Side-chain changes in an antibody Fv against a Pseudofrankia helix-turn-helix protein

The target, a helix-turn-helix domain protein from Pseudofrankia (possibly one domain of it), has this sequence: MAANRTSTSVRTPLPHELREERRQAGRTQREVADEMDWSESKIYRIEKGEVGISTTDLKALLSYYRVTDEDRISYLIRMRRAGREAGPPGS

The starting antibody Fv has these sequences: VH: EVQLVESGGGLVQPGGSLRLSCAASGFTVSTGYMHWVRQAPGKGLEWVASIFHGLGLTYYADSVKGRFTISADTSKNTAYLQMNSLRAEDTAVYYCARVKTGFWFGTNAFAYWGQGTLVTVSS VL: DIQMTQSPSSLSASVGDRVTITCRASQSILDFLAWYQQKPGKAPKLLIYSASTLQSGVPSRFSGSRSGTDFTLTISSLQPEDFATYYCQQDDYTPFTFGQGTKVEIK

Predicted structure:
């Protein structure tokens, strides 16, 4: 959860954080796919942790969700790296 | 079918200006990123600028910041590169490029390229 | 900025040879690495994305791999149409830097 993102002993994986940001922004996966020019499968798999997200795609996604807090953005970018180190789902 | 067609290249003197166009079809220019990449004669590829028009995001290589402006016009489905204060080292073929579209995951690789337009900056 | 160091800058090979080209990122880019082929007078053509995934229509003799920040493009059996210049590119974040290129020439 966003409020506990830096201090919890249990790190919330980036895929879960992105799903929550989408839900808080009131967006469907279809709406995300249309805006990003992605397949709906891409956003689904990102939110399941099955595929990674590039830094520029993450920044675009957060911009679409109207996430403007630079500390929050930096935190999620760092969490992306940490989630990847815990085990890549496949290339 | 995705197509990208550049235009607007030509010969220009140092300090001059030129505007390149990238007419797009098969997708809406305001969704996702559009890119400009250049290649000086006999040299490698250099990324120049990117725009995500629908989100108001723009990015520039340090070599062109303050001189070049990337933009888009949704009604014409066209991206632009306005090049001001041109220098001899800006001489290159300029490509517009687009990431893989409609696909399921995980890449910003440039799957679609235009044919390129030559810009020559010479006295 | 992420520097992409590509080697060799050129190589000579015969049809049928196994060719290996390497690219090193100056910092982690995860799997966000692409390989392009370019022939004279033409736009680059995407071969491999996400470090190891073959683009549609690319022959299976092309493969890519990653070990940390080291990336490899392999052509298992070089064909006449493979004589070209090859570029790696990181596509994680701006600036989207390219390697210097590797020209593959006929021996």
């Amino acid at each position: 959860m966003a409020a506990n993102r830096t201090s919890t002993s249990v790190r919330t994986p980036l895929p879960h954080e992105l799903r929550e940001e989408r839900r808080q922004a009131g967006r469907t996966q279809r709406e995300v796919a249309d805006e990003m020019d992605w397949s709906e499968s891409k956003i689904y798999r990102i939110e399941k942790g099955e595929v990674g997200i590039s830094t520029t795609d993450l920044k675009a996604l957060l911009s679409y969700y109207r996430v403007t807090d630079e500390d929050r953005i930096s935190y999620l970018i760092r969490m992306r790296r940490a989630g990847r180190e815990a085990g890549p789902p496949g290339s | 079918e995705v197509q990208l067609v550049e235009s607007g290249g030509g010969l220009v003197q140092p300090g001059g200006s030129l505007r390149l166009s990238c007419a797009a079809s098969g997708f809406t220019v305001s969704t996702g990123y559009m890119h400009w990449v250049r290649q000086a004669p006999g040299k490698g590829l250099e990324w120049v600028a990117s725009i995500f028009h629908g989100l108001g995001l723009t990015y520039y290589a340090d070599s062109v910041k303050g001189r070049f402006t990337i933009s888009a016009d949704t009604s014409k489905n066209t991206a632009y590169l306005q090049m001001n204060s041109l220098r001899a080292e800006d001489t290159a073929v300029y490509y517009c490029a687009r990431v893989k579209t409609g696909f399921w995951f995980g890449t910003n690789a440039f799957a679609y390229w235009g044919q390129g337009t030559l810009v020559t900056v010479s006295s | 900025d992420i520097q992409m160091t590509q080697s060799p800058s050129s190589l000579s090979a015969s049809v049928g040879d196994r060719v290996t080209i390497t690219c090193r990122a100056s910092q982690s880019i995860l799997d966000f690495l692409a390989w392009y082929q370019q022939k004279p007078g033409k736009a680059p053509k995407l071969l491999i994305y996400s470090a190891s995934t073959l683009q549609s229509g690319v022959p299976s003799r092309f493969s890519g791999s990653r070990s940390g920040t080291d990336f490899t493009l392999t052509i298992s059996s070089l064909q006449p149409e493979d004589f070209a210049t090859y570029y790696c590119q990181q596509d994680d974040y701006t600036p989207f830097t390219f390697g210097q290129g590797t020209k593959v020439e006929i021996k």

Binder residues are labelled HC (heavy chain) or LC (light chain), and unlabelled residues belong to the target. Numbering is sequential along each chain, without antibody conventions. All structures and binding outcomes here are computed, not measured.

The site includes an acidic stretch around Glu35 and Asp37, a loop running into a helix from Val51 to Tyr64, and a basic patch at Arg80 and Arg84. At the start, the heavy chain covers the acidic stretch and the helix face around Ala60, while the light chain meets Ile53 to Thr56 and the arginines. Each round alters the working design, meaning the best one so far.

Round 1. Carrying HC Asn108Asp, the binder is predicted to underperform the starting design by a wide margin. The asparagine, in CDR-H3, hydrogen-bonds to Ser54, whereas the variant cannot be placed reliably on the target. Aspartate has a similar shape but is charged and cannot donate a hydrogen bond, which may be costly in the present surroundings. The change is dropped.

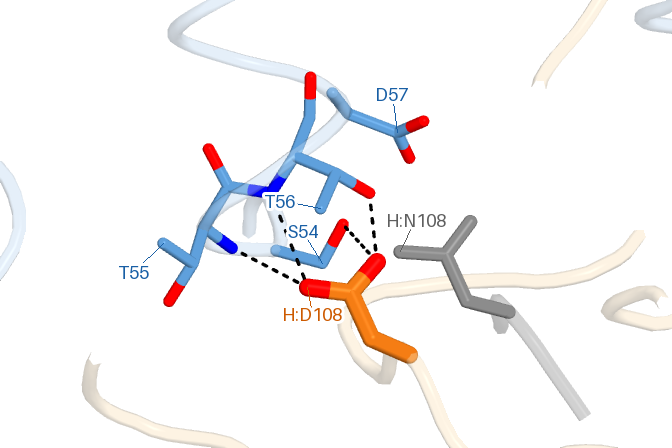
HC Asn108Asp beside Ser54, Thr56 and Asp57, with the old side chain gray, the new one orange and target residues blue. Only one of the repeated predictions is pictured each time, with dashes for its possible hydrogen bonds; the text goes by what most predictions agree on, which may be fewer bonds.

Round 2. The predicted outcome of LC Asp92Tyr is a large loss. LC Asp92, in CDR-L3, pairs its backbone with Thr55 and Thr56, while its side chain hydrogen-bonds to Thr55 and forms a salt bridge with Arg80. The variant has no dependable binding mode, plausibly because a bulky, neutral ring cannot reproduce that compact, charged network. The aspartate stays.

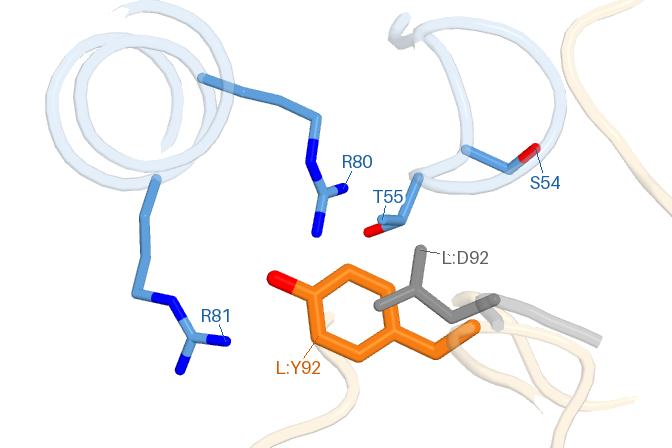
LC Asp92Tyr laid onto the earlier design's pose, near Thr55 and Arg80.

Round 3. LC Asp92Tyr + LC Tyr93Leu likely makes a far looser binder than the working design. LC Tyr93 rests against Thr55, but the variant's position is again too uncertain to read new contacts. Since LC Asp92Tyr is damaging alone, we learn only that the leucine does not rescue it. Neither is kept.

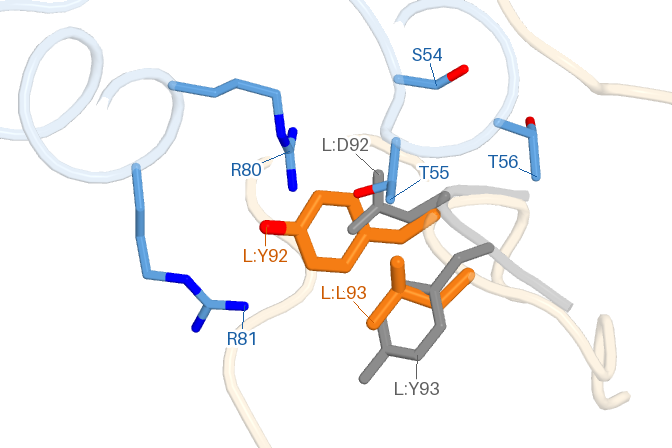
LC Asp92Tyr + LC Tyr93Leu laid onto the earlier design's pose, near Thr55, Thr56 and Arg80.

Round 4. In the prediction, the HC Gly54Ser form performs better than the working design. The glycine, in CDR-H2, only grazes Glu35, while serine hydrogen-bonds to it. A small hydroxyl is a natural donor for a carboxylate and needs little room, which probably explains the gain. This becomes the working design.

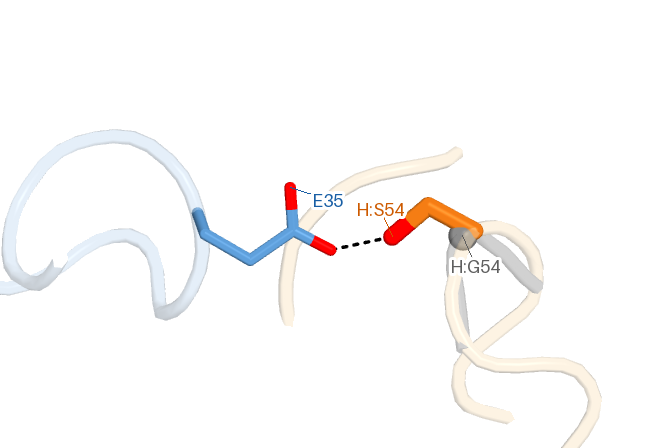
HC Gly54Ser beside Glu35.

Round 5. The computed affinity with HC Ser54Arg + HC Leu57Ser + LC Thr94His trails far behind that of the working design. Beforehand, HC Ser54 bonds to Glu35, HC Leu57 lies against Ala60, and LC Thr94 brushes Thr56. Afterwards, no reliable placement emerges. Arginine complements Glu35 in charge but may be too long, and serine offers Ala60 little nonpolar surface; the blame cannot be apportioned. All are discarded.

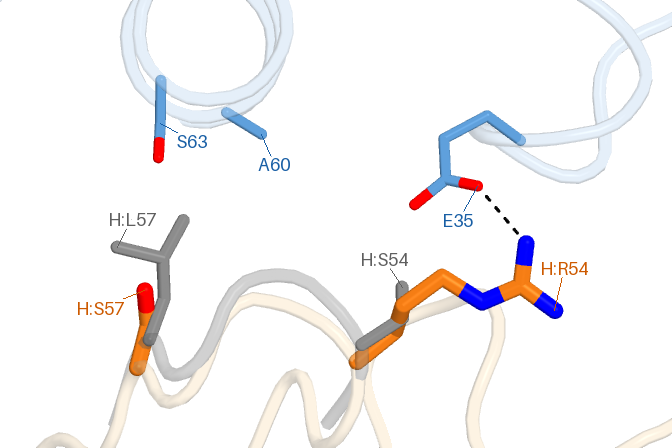
HC Ser54Arg + HC Leu57Ser with Glu35, Ala60 and Ser63.

Round 6. With HC Gly32Met, the modelled complex seems much more loosely bound. This CDR-H1 glycine lightly touches Glu35, Met36 and Asp37, and with methionine the binder finds no convincing position. The loop may approach too closely for a side chain, or depend on glycine's backbone freedom. Glycine remains.

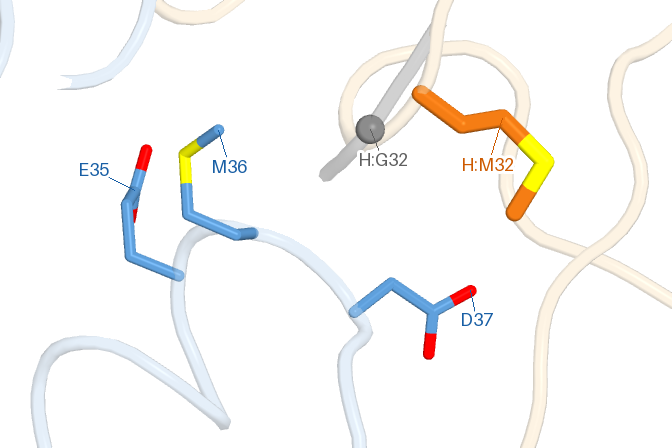
HC Gly32Met beside Glu35, Met36 and Asp37.

Round 7. The binder carrying HC Tyr33Thr + HC Leu57Ile + LC Phe32Leu is predicted to underperform the working design badly. HC Tyr33 covers Thr56 and Ala60 and hydrogen-bonds to the Thr56 backbone, whereas threonine makes no lasting contact. HC Ile57 still meets Ala60, and LC Leu32 keeps Ser54 but loses Ile53. Shrinking the aromatic side chains is the likeliest cause, though no change is isolated. None is kept.

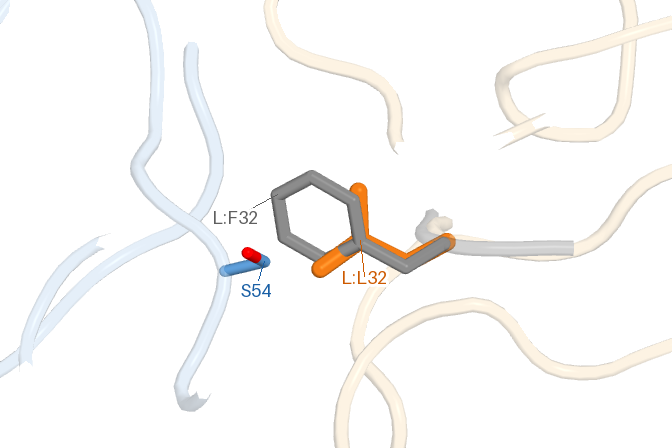
LC Phe32Leu beside Ser54, with the old binder laid onto the new pose.

Round 8. For HC Tyr33Phe + LC Asp92Val, the computed outcome is a large loss. Phenylalanine lacks the hydroxyl that bonds to the Thr56 backbone, and valine has no carboxylate for Thr55 and Arg80. The variant's placement is unreliable, and either missing group could be responsible. The working design stands.

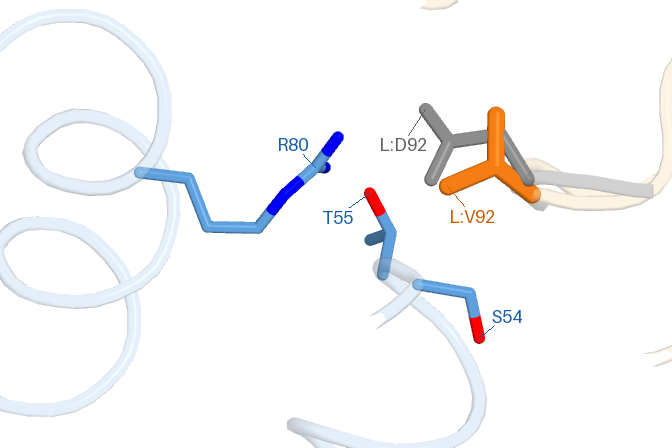
LC Asp92Val laid onto the earlier design's pose, near Ser54, Thr55 and Arg80.

Round 9. HC Phe52Tyr + LC Asp92Asn is expected to make the binder far looser. HC Phe52 sits against Glu35, Met36 and Ala60, where an extra hydroxyl may not fit. Asparagine preserves the size of LC Asp92 but not its charge opposite Arg80. With no trustworthy model of the complex, both explanations remain tentative, and both changes are dropped.

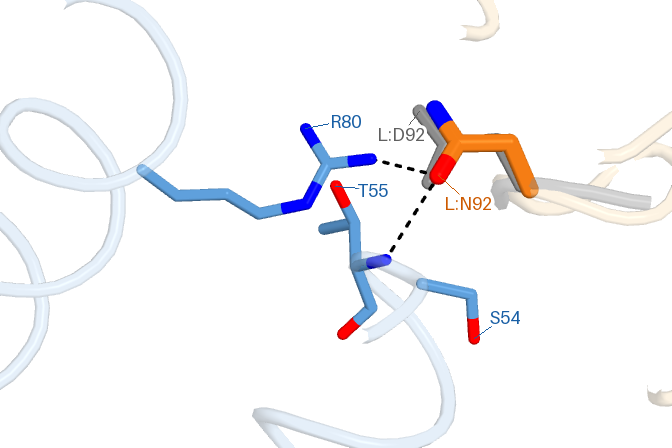
LC Asp92Asn near Ser54, Thr55 and Arg80.

Round 10. The LC Leu30Glu + LC Phe32Leu form is predicted to perform worse than the working design. LC Leu30 only skims Arg80, while glutamate forms salt bridges with Arg80 and Arg84. LC Leu32, however, again gives up Ile53. Exposed salt bridges often yield little because water already satisfies the charges, so they may not repay the lost packing. Neither change carries forward.

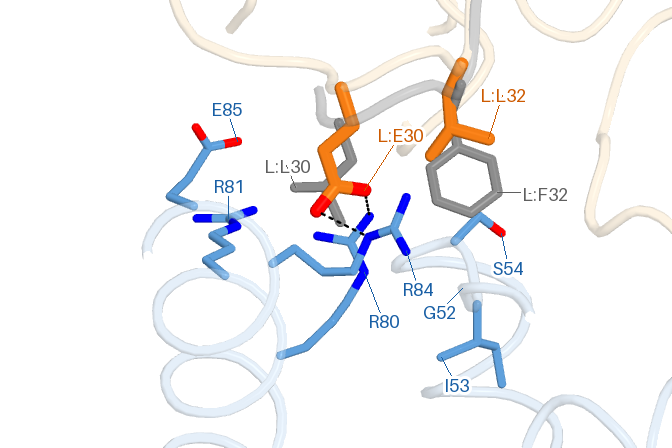
LC Leu30Glu + LC Phe32Leu with Ile53, Ser54, Arg80 and Arg84.

Round 11. The predicted affinity conferred by HC Gly102Ser + LC Tyr93Asp exceeds that of the working design. HC position 102 goes from no consistent contact to a backbone hydrogen bond with Ser39. LC Asp93 retains the tyrosine's contact with Thr55 and adds a salt bridge to Lys59. Gaining a charge pair without surrendering a contact seems helpful, although the serine may share the credit. Both join the working design.

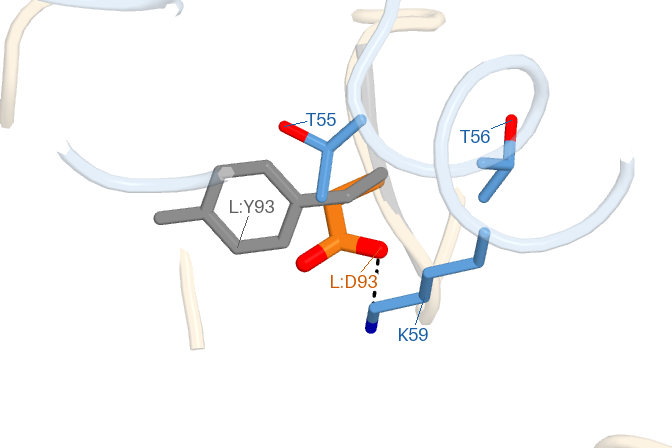
LC Tyr93Asp with Thr55, Thr56 and Lys59.

Round 12. With HC Tyr33Trp + HC Val99Arg + LC Phe32Tyr, the modelled complex seems more tightly bound. HC Trp33 still covers Thr56 and Ala60, trading the tyrosine's bond to the Thr56 backbone for one to Asp57. HC Val99 has no regular partner, but arginine reaches the Met36 backbone and forms a salt bridge with Asp57. LC Tyr32 stays against Ile53 and Ser54, losing Gly52 but adding hydrogen bonds to their backbone.

Nearby, HC Gly32 gains a backbone bond with Glu35, while HC Leu57 leaves Ser63. Supplying donors while keeping aromatic packing probably underlies the gain, though individual contributions are unknown. All three changes are kept.

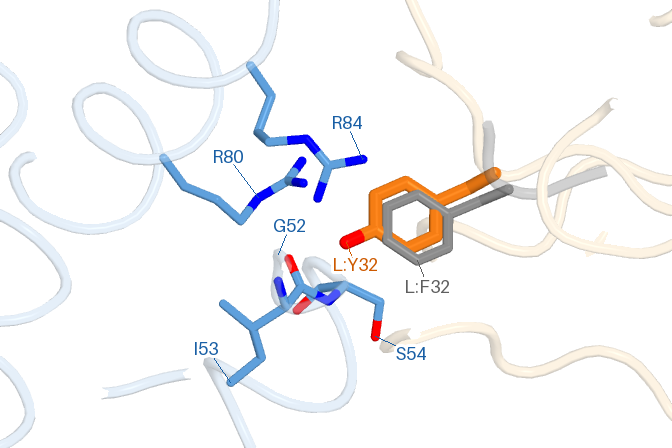
LC Phe32Tyr with Gly52, Ile53 and Ser54.

Round 13. Carrying HC Asn108Asp + LC Tyr32Met, the binder roughly matches the working design in predicted binding. HC Asp108 exchanges hydrogen bonds to Ser54 and Thr56 for a salt bridge with Lys42. LC Met32 loses the tyrosine's backbone bonds but spreads over Gly52, Ile53 and Ser54. HC Arg99 and HC Thr101 also lose hydrogen bonds, to Met36 and Asp37 respectively. The contrast with round 1 suggests that the cost of HC Asp108 depends on its surroundings. The working design is unchanged.

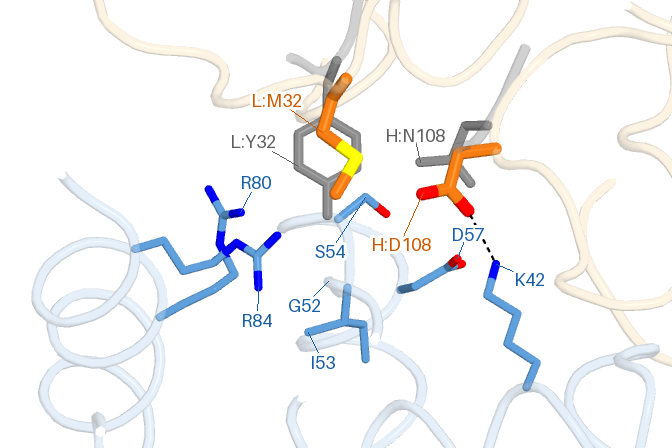
LC Tyr32Met + HC Asn108Asp with Lys42, Gly52, Ile53, Ser54 and Asp57.

Round 14. The modelled outcome of HC Leu57His + LC Asp92Thr is a loss. Histidine shifts from Ala60 to Ser63, where it hydrogen-bonds. Threonine preserves the backbone pairing with Thr55 and Thr56, but loses the side-chain bonds to Thr55 and reaches Arg80 with only a neutral hydrogen bond. HC Trp33 also slips off Ala60. Weaker charge pairing and poorer cover of Ala60 could both contribute. The changes are dropped.

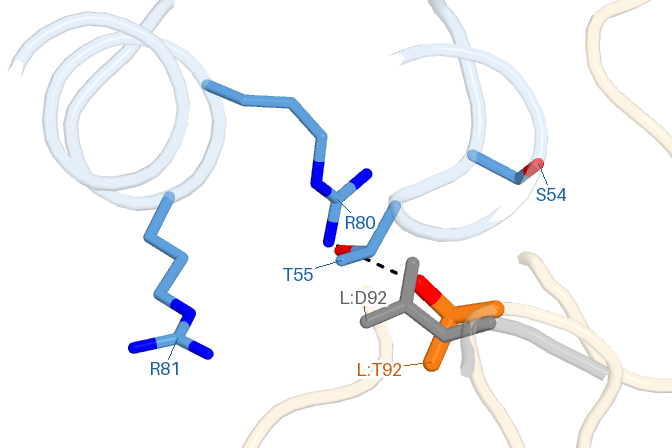
LC Asp92Thr with Ser54, Thr55 and Arg80.

Round 15. LC Asp93Tyr + LC Phe96Trp likely makes a much looser binder. The restored tyrosine touches Thr55 but forfeits Thr56 and the Lys59 salt bridge. Tryptophan contacts Thr56 as phenylalanine does, yet HC Trp33 loses Ala60 and HC Asn108 loses its bond to Thr56. The larger ring may displace its neighbours, compounding the lost charge pair. Neither is retained.

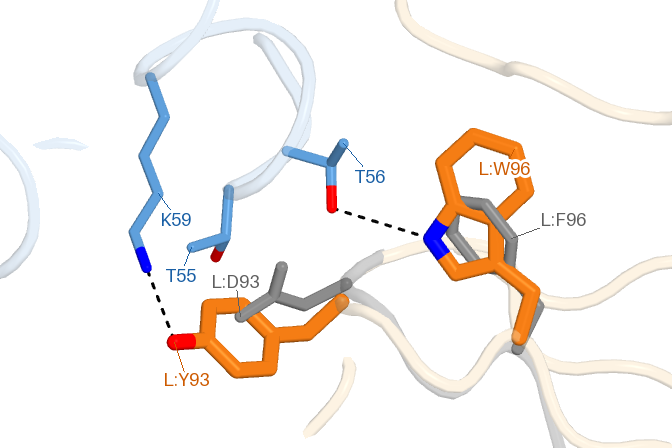
LC Asp93Tyr + LC Phe96Trp with Thr55, Thr56 and Lys59.

Round 16. The HC Gly32Pro + LC Tyr32Lys + LC Ser52Phe form is computed to perform worse than the working design. Proline touches Met36 and Asp37 but, lacking a backbone NH, does not keep glycine's bond with Glu35. Lysine bonds to the Gly52 backbone and still touches Ser54, but loses Ile53 and the tyrosine's hydrogen bonds. LC Phe52 reaches Pro88, where serine has no partner. The new contacts apparently fail to offset the losses, and all are discarded.

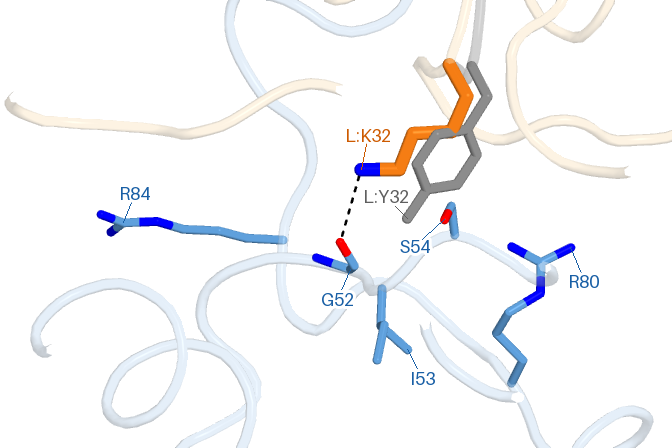
LC Tyr32Lys with Gly52, Ile53 and Ser54.

Round 17. The expected affinity with LC Asp31Tyr about equals that of the working design. The salt bridge to Arg84 gives way to ring contacts with Gly87 and Pro88. Elsewhere, HC Ser102 gains backbone bonds with Asp37 and Ser39, while HC Leu55 leaves Glu35. These exchanges seem to balance, suggesting that the Arg84 bridge is replaceable. The aspartate stays.

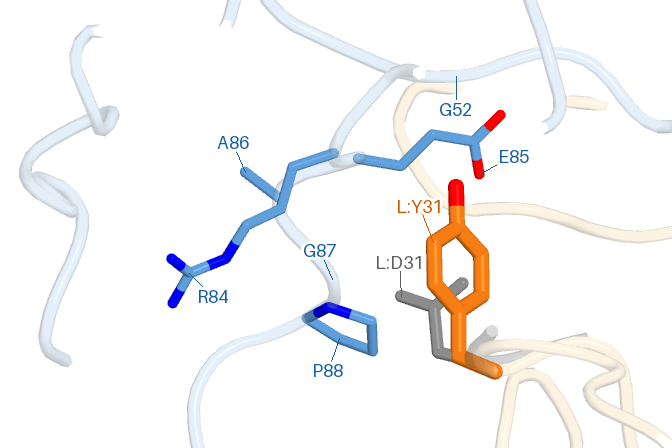
LC Asp31Tyr with Arg84, Gly87 and Pro88.

The best design is the one from round 12, combining HC Tyr33Trp + HC Gly54Ser + HC Val99Arg + HC Gly102Ser + LC Phe32Tyr + LC Tyr93Asp. It is predicted to bind far better than the start, with a confidently modelled interface.

Its sequences are: VH: EVQLVESGGGLVQPGGSLRLSCAASGFTVSTGWMHWVRQAPGKGLEWVASIFHSLGLTYYADSVKGRFTISADTSKNTAYLQMNSLRAEDTAVYYCARRKTSFWFGTNAFAYWGQGTLVTVSS VL: DIQMTQSPSSLSASVGDRVTITCRASQSILDYLAWYQQKPGKAPKLLIYSASTLQSGVPSRFSGSRSGTDFTLTISSLQPEDFATYYCQQDDDTPFTFGQGTKVEIK

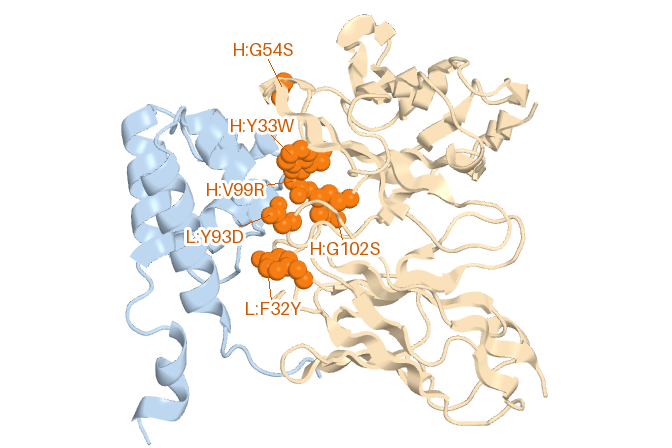
The whole final complex, with the target pale blue, the binder pale orange and side chains that differ from the start as orange spheres.

The predictions favor a binder centred on Ile53 to Ala60. Aspartate at LC 92 serves Thr55 and Arg80, and every variant replacing it fares worse, although only tyrosine is tested alone. Another aspartate at LC 93 suits Lys59. Thr56 and Ala60 favor a large aromatic with a donor at HC 33, supported by LC Phe96 and the nonpolar HC Phe52, HC Leu55 and HC Leu57. LC 32 does well with a side chain that covers Ile53, such as tyrosine.

The target's acids favor donors and positive charge: a small serine at HC 54 for Glu35, HC Arg98 for Asp37 and HC Arg99 for Asp57. The tip of CDR-H3 adds backbone bonds to Lys42 and Arg45, though HC 103 to 105 are untested.

The predictions argue against replacing HC Gly32, shrinking HC 33 or uncovering Ala60, and for caution with extra bulk at LC 96. They also discourage giving up close packing or backbone hydrogen bonds for contacts at the rim, around Arg84 and Pro88, where no variant brings a gain.